The target is a DUF1801 domain-containing protein from Kordiimonas.

Target sequence: MTIKPETVSAIMPAGFSTAVDKFLAALTHPRMADINVVRQPILAAHEELTEQVKWNAPSFCIDGDDRITMRLQPKAQVQVILHCGARAKTREGFSFDDPDRLARWIKPDRGVVDFRDQEDIATKQNAFACLVRRWAIATR

Starting binder sequence: SNLSEEEIKKIKEMSQRLFGEGDNGLEFLSEQVADFLKESEDEEKKKEVVKQFKEAEKMKKKVKKLLKNFDFEKFFKEIKELYEKIEKVQKMMQ

In silico complex, binder last:
């Protein structure tokens, strides 16, 4: 009753979460720089996105429900999962255009973007920033 | 009802996540396990990961029975344990 965590959250603008920063600092991963480079455009994709630790990875949520989640296992994998969280959009006639075929689509509302190395990140970065922005808007 | 509106909402959300058509922890985990089995050369670890994943599948069935029987106190306990197991399996694949 005497503590209001939401008040602290309102003072600190949306952006990098202390919890996710601590999670990444403790994570043993050979591509930490790559993880943080990929993380940046996701956080910038929409003002309503908040960053949390879910699924043993950074997860980006709207109203507490996942929309974008990094997949950092196994080994040196750096992937980004585009998804709709608790409720599938496919029952609602959802469609989403990926003209650059940047993601592998497992379902119409679940896609996987893979980043093989730094050169791959640089090649995909502008298209990826656009893709995640469009995804956040389309799934809000 | 003996349950608050907040508890009812939480039950609906967790049930939809686990048993609905949306993303659930076991579908998400199964994709990671499949990738791990393709990428890893550690055969003993592969066996242990598969064993733990199968245990998570059994826990899901137990959680489903608890929900069907309206045993919400055990449901909350067991579903929390299931999500902790999912996270443990993910950490094994790091």
């Amino acid at each position: 009753m005497t503590i209001k965590p939401e008040t602290v959250s309102a003072i600190m603008p949306a952006g990098f979460s202390t919890a996710v920063d601590k999670f990444l600092a403790a994570l043993t991963h050979p591509r930490m720089a790559d993880i943080n480079v990929v993380r940046q455009p996701i956080l910038a994709a929409h003002e309503e996105l908040t960053e949390q630790v879910k699924w043993n990875a950074p997860s980006f949520c709207i109203d507490g429900d996942d929309r974008i989640t990094m997949r950092l296992q196994p080994k040196a994998q750096v992937q980004v999962i585009l998804h709709c969280g608790a409720r599938a959009k496919t029952r609602e006639g959802f469609s989403f255009d990926d003209p650059d075929r940047l993601a592998r689509w497992i379902k119409p509302d679940r896609g996987v973007v893979d980043f093989r190395d730094q050169e791959d990140i640089a090649t995909k970065q502008n298209a990826f920033a656009c893709l995640v922005r469009r995804w956040a808007i389309a799934t809000r | 009802s003996n349950l608050s509106e907040e508890e009812i909402k939480k039950i609906k959300e967790m049930s939809q996540r686990l048993f609905g058509e949306g993303d659930n922890g076991l579908e998400f985990l199964s994709e990671q396990v499949a990738d791990f089995l393709k990428e890893s050369e550690d055969e003993e670890k592969k066996k242990e990961v598969v064993k733990q994943f199968k245990e998570a599948e059994k826990m899901k069935k137990k959680v489903k029975k608890l929900l069907k029987n309206f045993d919400f106190e055990k449901f909350f306990k067991e579903i929390k344990e299931l999500y902790e197991k999912i996270e443990k399996v993910q950490k094994m694949m790091q």

All structures and binding outcomes here are computed predictions, and none has been measured experimentally.

Q: The starting binder, our first reference, has no reliably predicted position on the target, so its contacts are unknown. What do E21D, D35L and F36M in its first helix do?

A: Predicted binding is reduced. This candidate has no dependable placement either, leaving no contacts to explain the drop.

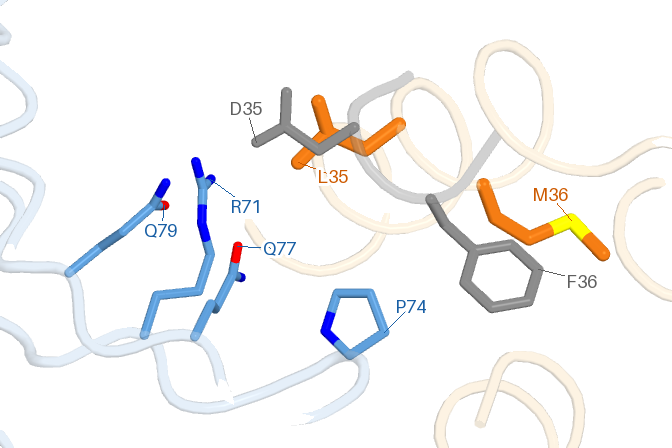
D35L and F36M near target Arg71, Pro74, Gln77 and Gln79, with old side chains gray, new ones orange and target residues blue. These views use one predicted model apiece and draw its polar contacts as dashes; the description keeps to bonds found in a majority of the models.

Q: What about E21Q and F28T in helix 1 with Q90I in helix 3, again at positions with no known contacts?

A: The candidate is expected to be a weaker binder. Its placement remains uncertain, and so does the cause.

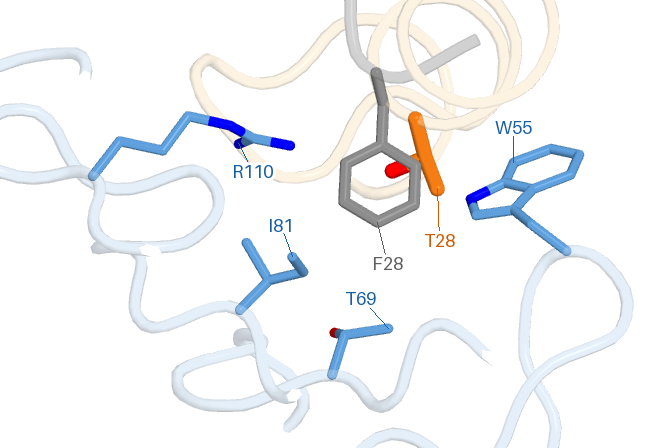
F28T with target Trp55, Thr69, Ile81 and Arg110.

Q: N24Q lengthens an amide in helix 1, and V63A trims a side chain in helix 2. Neither old residue has an established contact. What happens?

A: Predicted binding is greatly improved, and the binder now docks convincingly. Its Gln24 hydrogen-bonds to target Trp55 and rests against Ala86, while its Ala63 makes no lasting contact. The longer amide's reach may help, though the mutations are not tested separately. Both carry forward into the new reference.

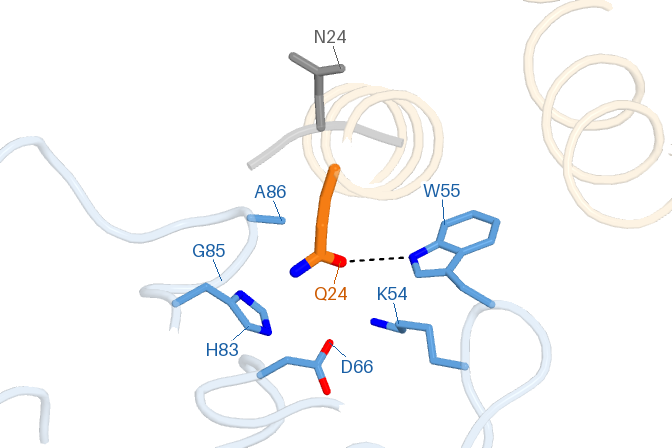
N24Q among target Lys54, Trp55, Asp66, His83, Gly85 and Ala86.

Q: Binder Arg17 hydrogen-bonds to the backbone of target Gly64 and lies against the like-charged Arg87. Binder Gln94, at the chain's end, leans on target Gln73. How do R17K and Q94E fare?

A: Predicted binding falls. Lys17 keeps the backbone bond and leaves Arg87, while Glu94 adds hydrogen bonds to target Asn56 and Gln73. These contacts look favorable and do not explain the result.

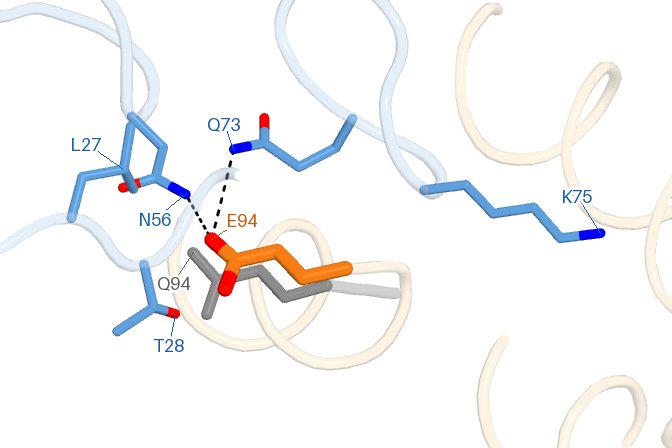
Q94E with target Asn56, Gln73 and Lys75.

Q: Binder Asp35 sits against target Pro74, and binder Ile86 against target Trp55. What follows from D35K and I86P?

A: A much weaker binder is expected, with no trustworthy placement. Proline could disrupt helix 3, and lysine reverses a charge at the interface, so either may be responsible.

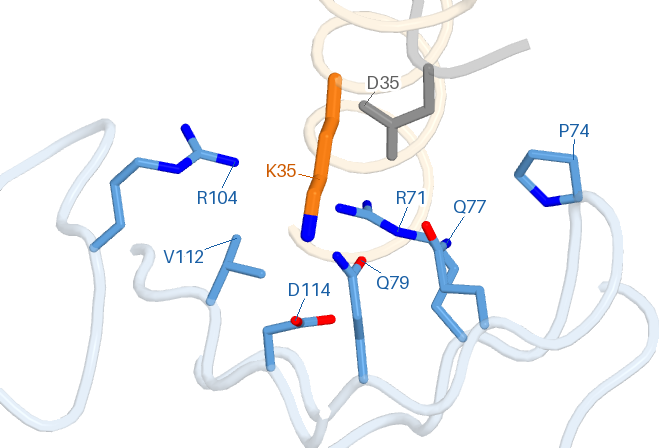
D35K, laid onto the earlier design's pose, near target Arg71, Pro74 and Gln77.

Q: Binder Phe19 has no regular target contact, Gly22 grazes target Trp55, and Tyr83 lies against that same ring. What do F19L, G22I and Y83K bring?

A: Predicted binding is improved. Leu19 stays clear of the target, Ile22 only brushes Trp55, and Lys83 packs against it, as lysine's long hydrocarbon stem allows. Binder Glu87 gains packing and a backbone hydrogen bond with target Asn56, to which binder Gln90 now also bonds. Helix 3 may be seated better, though no single mutation can be credited. All three join the reference.

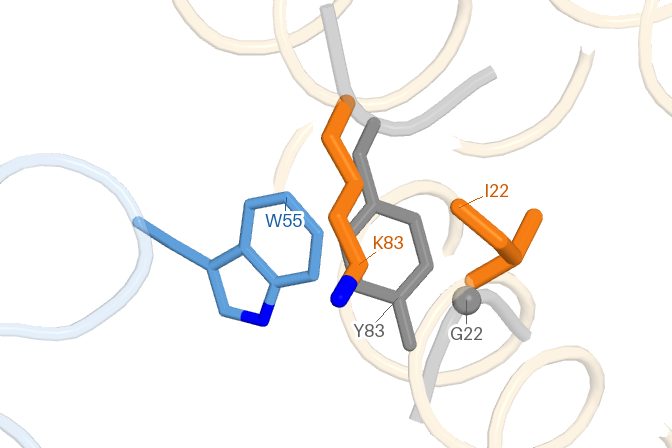
Y83K and G22I beside target Trp55.

Q: Binder Glu21 lightly touches target Lys54, Trp55 and Ala86. Binder Phe28 nestles against target Thr69, Ile81, His83 and Arg110, and binder Glu31 forms salt bridges with Arg71 and Arg110. What comes of E21Q, F28M and E31K?

A: Predicted binding drops sharply, and the docking becomes uncertain. Lys31 would face the arginines with a like charge, and methionine may fill the phenylalanine's site poorly. Their effects cannot be separated from each other or from E21Q.

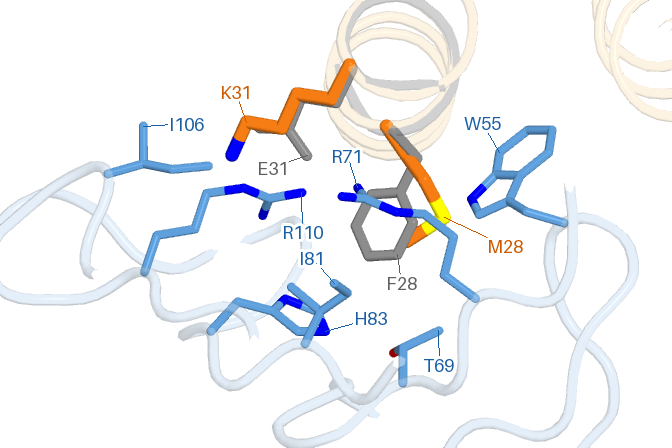
F28M and E31K, laid onto the earlier design's pose, with target Thr69, Arg71, Ile81, His83 and Arg110.

Q: Binder Gln24 bonds to target Trp55 and Asp66 and packs with Trp55 and Ala86. Binder Asp35 and Met93 both touch target Pro74, with Asp35 bonding to Gln77 and Met93 pairing backbones with Lys75. What about Q24R, D35E and M93F?

A: Predicted binding is essentially unchanged, so the reference stays. The mutated positions lose their hydrogen bonds, and Arg24 rests on target Gly85, near the positive Lys107 and Arg110. Glu35 and Phe93 still touch Pro74. Binder Phe28 trades target His83 and Arg110 for Ala57 and Arg71, and binder Glu31 gains packing on Arg71, which may offset the losses.

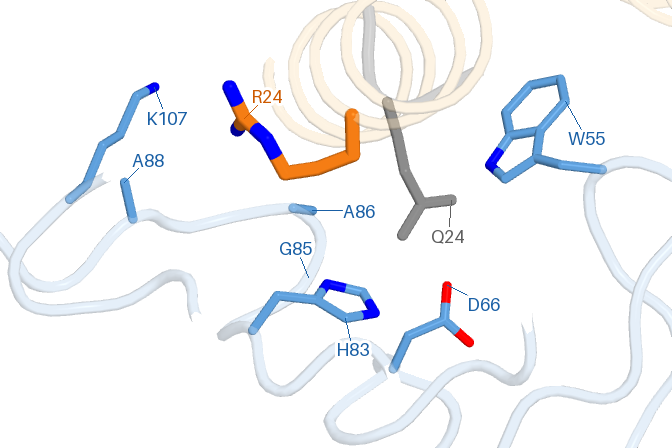
Q24R with target Trp55, Asp66, Gly85 and Lys107.

Q: Binder Leu67 in helix 2 and Leu82 in helix 3 have no persistent contact with the target. What is the effect of L67K and L82A?

A: This candidate is expected to be a stronger binder and becomes the reference, keeping both mutations. Neither new residue engages the target, so contacts do not explain the gain. An effect on how the binder's helices sit together is possible.

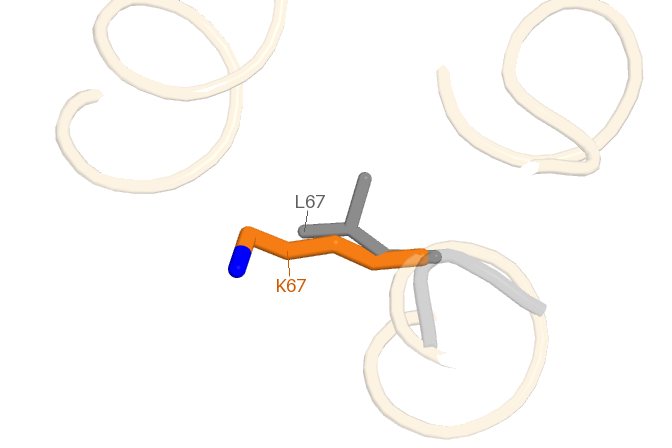
L67K, with no target residue close enough to draw.

Q: Binder Arg17 is near target Arg87, and binder Gly25 skims target Trp55. Binder Gln32 packs against target Arg71 and Gln73, bonding to Gln73's side chain and backbone. How do R17K, G25L and Q32M turn out?

A: Predicted binding is greatly reduced, with no reliable docking. Methionine cannot reproduce the amide's hydrogen bonds, and leucine may crowd a spot where glycine fits. Either is a plausible cause, and R17K may contribute.

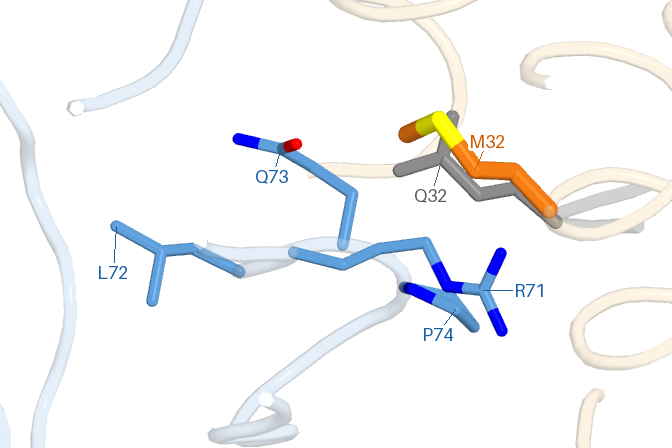
Q32M near target Arg71, Leu72, Gln73 and Pro74.

Q: Binder Asp23 makes no consistent contact, while binder Asp35 touches target Pro74 and bonds to Gln77. What do D23R and D35Q do?

A: The result is expected to be a weaker binder. Arg23 just reaches target Ala86 and Ala88, and Gln35 keeps Pro74 but loses Gln77. The earlier Glu35 candidate also lacked that bond at no net predicted cost, so removing two acids opposite a positively charged surface may matter more.

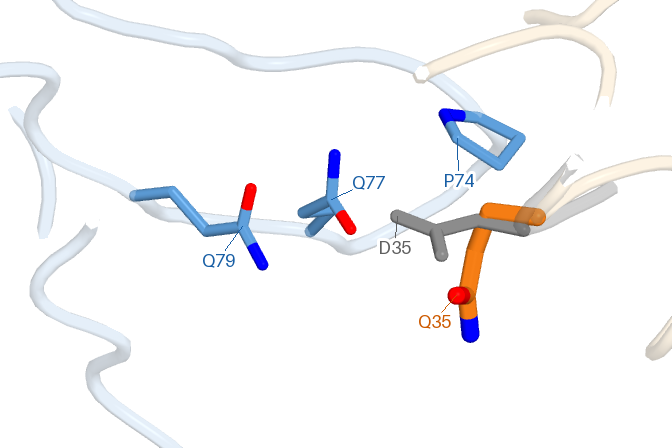
D35Q with target Pro74, Gln77 and Gln79.

Q: Binder Glu21 rests on target Ala86, while binder Ile22 brushes target Trp55 and Lys83 packs against it. What happens with E21K, I22V and K83R?

A: Predicted binding suffers badly. Lys21 keeps Ala86 and bonds to the backbone of target Gly64, but brings a positive charge near target Lys54. Val22 loses touch, Arg83 stays on Trp55, and binder Gln24 loses a bond to Lys54. Repulsion at position 21 is a reasonable but unproven explanation.

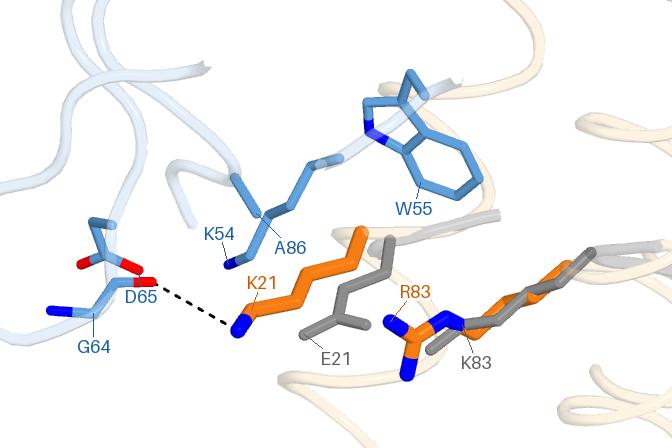
E21K and K83R with target Lys54, Trp55, Gly64 and Ala86.

Q: Binder Ile22 lightly contacts target Trp55. Binder Gln24 bonds to target Lys54 and Trp55, and binder Glu27 forms salt bridges with Lys107 and Arg110. What results from I22F, Q24H and E27R?

A: A far weaker binder is predicted. Phe22 makes no stable contact, His24 switches to target His83, and binder Glu87 and Gln90 lose their bonds to target Asn56. Arg27 now confronts Lys107 and Arg110 with a like charge, probably an important part of the loss.

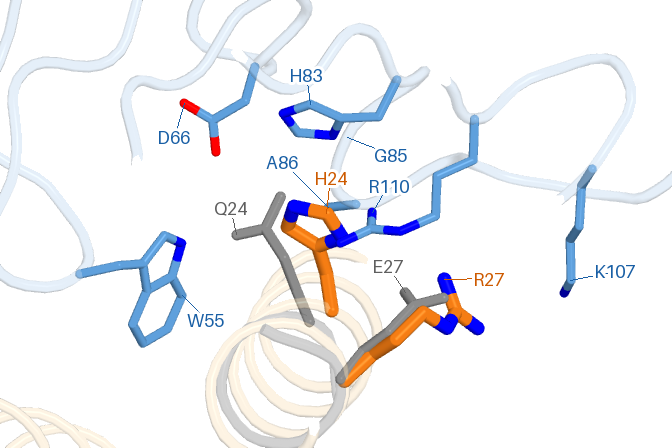
Q24H and E27R with target Trp55, His83, Lys107 and Arg110.

Q: Binder Glu21 touches target Ala86, and binder Gln32 lies against target Arg71 and Gln73, bonding to the latter. What about E21L and Q32N?

A: Predicted binding is much reduced. Leu21 still touches Ala86, while the shorter Asn32 bonds to Arg71 and gives up Gln73. Binder Asp35 gains a salt bridge with Arg71, but binder Gln90 stops packing against target Trp55. Lost reach at position 32 or lost charge at 21 could be the cause.

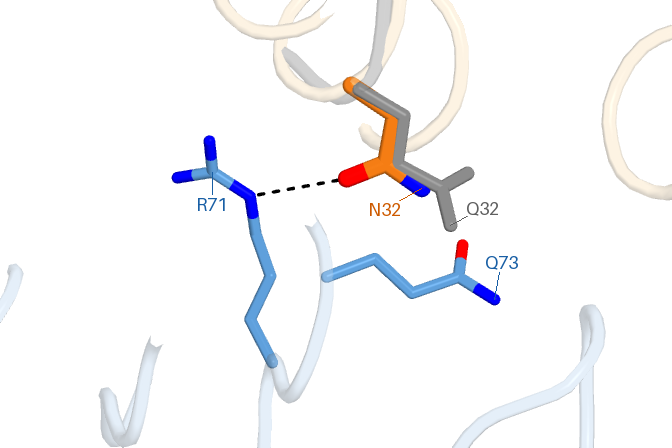
Q32N with target Arg71 and Gln73, the old binder laid onto the new pose.

Q: Binder Phe36 rests on target Pro74. Binder Glu87 packs against target Trp55 and Asn56, with a backbone hydrogen bond to the latter. How do F36Y and E87V compare?

A: Predicted binding holds about level, and the reference is kept. Tyr36 and Val87 preserve the packing. Binder positions 87 and 90 lose their bonds to Asn56, but binder Gln94 gains one. Packing may matter more here than any particular hydrogen bond.

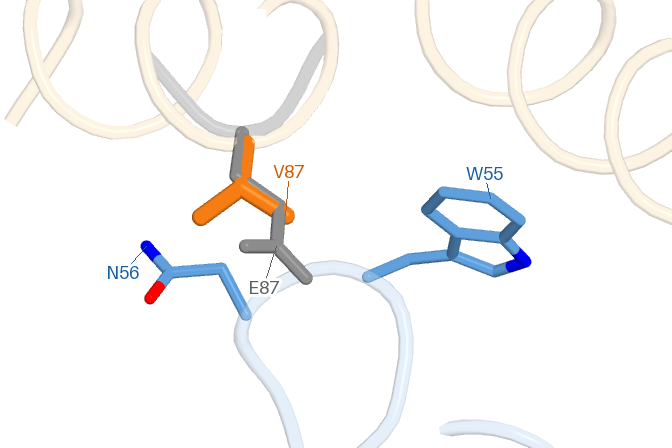
E87V beside target Trp55 and Asn56.

Q: Binder Glu31 pairs with target Arg71 and Arg110, and its neighbor Gln32 bonds to target Gln73. What do E31Y and Q32K produce?

A: The candidate is expected to bind far more weakly and cannot be placed with confidence. Tyrosine cannot form the salt bridges, and lysine would add positive charge beside Arg71, so both may be poor matches.

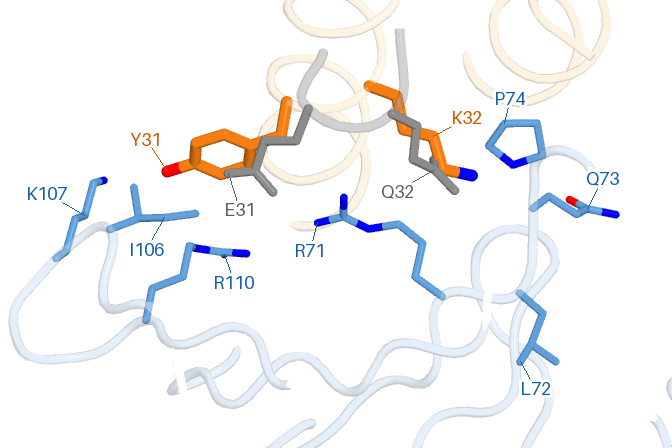
E31Y and Q32K near target Arg71, Gln73 and Arg110.

Q: With binder Glu21 against target Ala86 and binder Glu31 bridging target Arg71 and Arg110, what is the effect of E21K and E31D?

A: Predicted binding declines steeply. Asp31 retains the salt bridges, while Lys21 again sits near target Lys54 and binder Gln24 loses its bond to that residue. The charge reversal is the likelier culprit, although a cost from the shorter acid cannot be excluded.

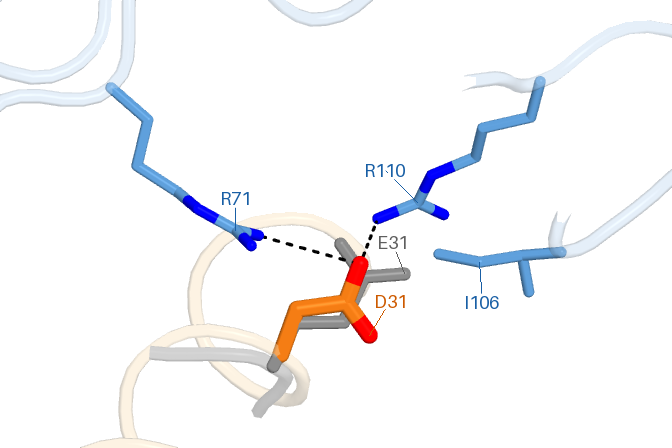
E31D with target Arg71, Ile106 and Arg110.

The best design overall carries F19L, G22I, N24Q, V63A, L67K, L82A and Y83K. It has a confidently modelled interface and is expected to be a much stronger binder than the start.

Final binder sequence: SNLSEEEIKKIKEMSQRLLGEIDQGLEFLSEQVADFLKESEDEEKKKEVVKQFKEAEKMKKKAKKLKKNFDFEKFFKEIKEAKEKIEKVQKMMQ

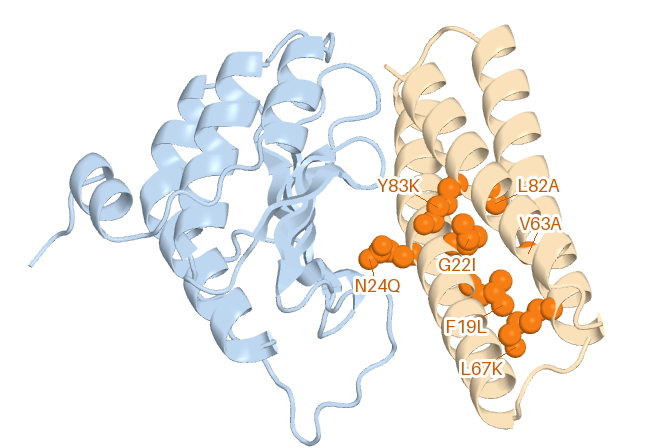
The final complex, with the target pale blue, the binder pale orange and side chains that differ from the start as orange spheres.

The predictions favor a binder whose first helix offers acids to the target's positive residues: Glu27 to Lys107 and Arg110, and Glu31 to Arg71 and Arg110. Between those acids, the aromatic Phe28 covers target Thr69, Ile81 and His83. Long amides suit binder position 24, by target Lys54 and Trp55, and position 32, by target Gln73. Acids also appear preferable at binder positions 21 and 35, and every candidate replacing Glu21 is predicted to bind more weakly.

From helix 3, the predictions favor packing against target Trp55 through Lys83, Ile86, Glu87 and Gln90, with the latter two also reaching Asn56. Binder Phe36 and Met93 cover target Pro74, where other bulky side chains appear tolerated. Positions away from the interface can matter too, as L67K and L82A show.

The modelling argues against positive charge at binder positions 21, 27, 31, 32 and 35, a shorter or nonpolar residue at 32, bulk at 25 and proline within helix 3. Because every candidate combines mutations, each of these preferences remains an inference.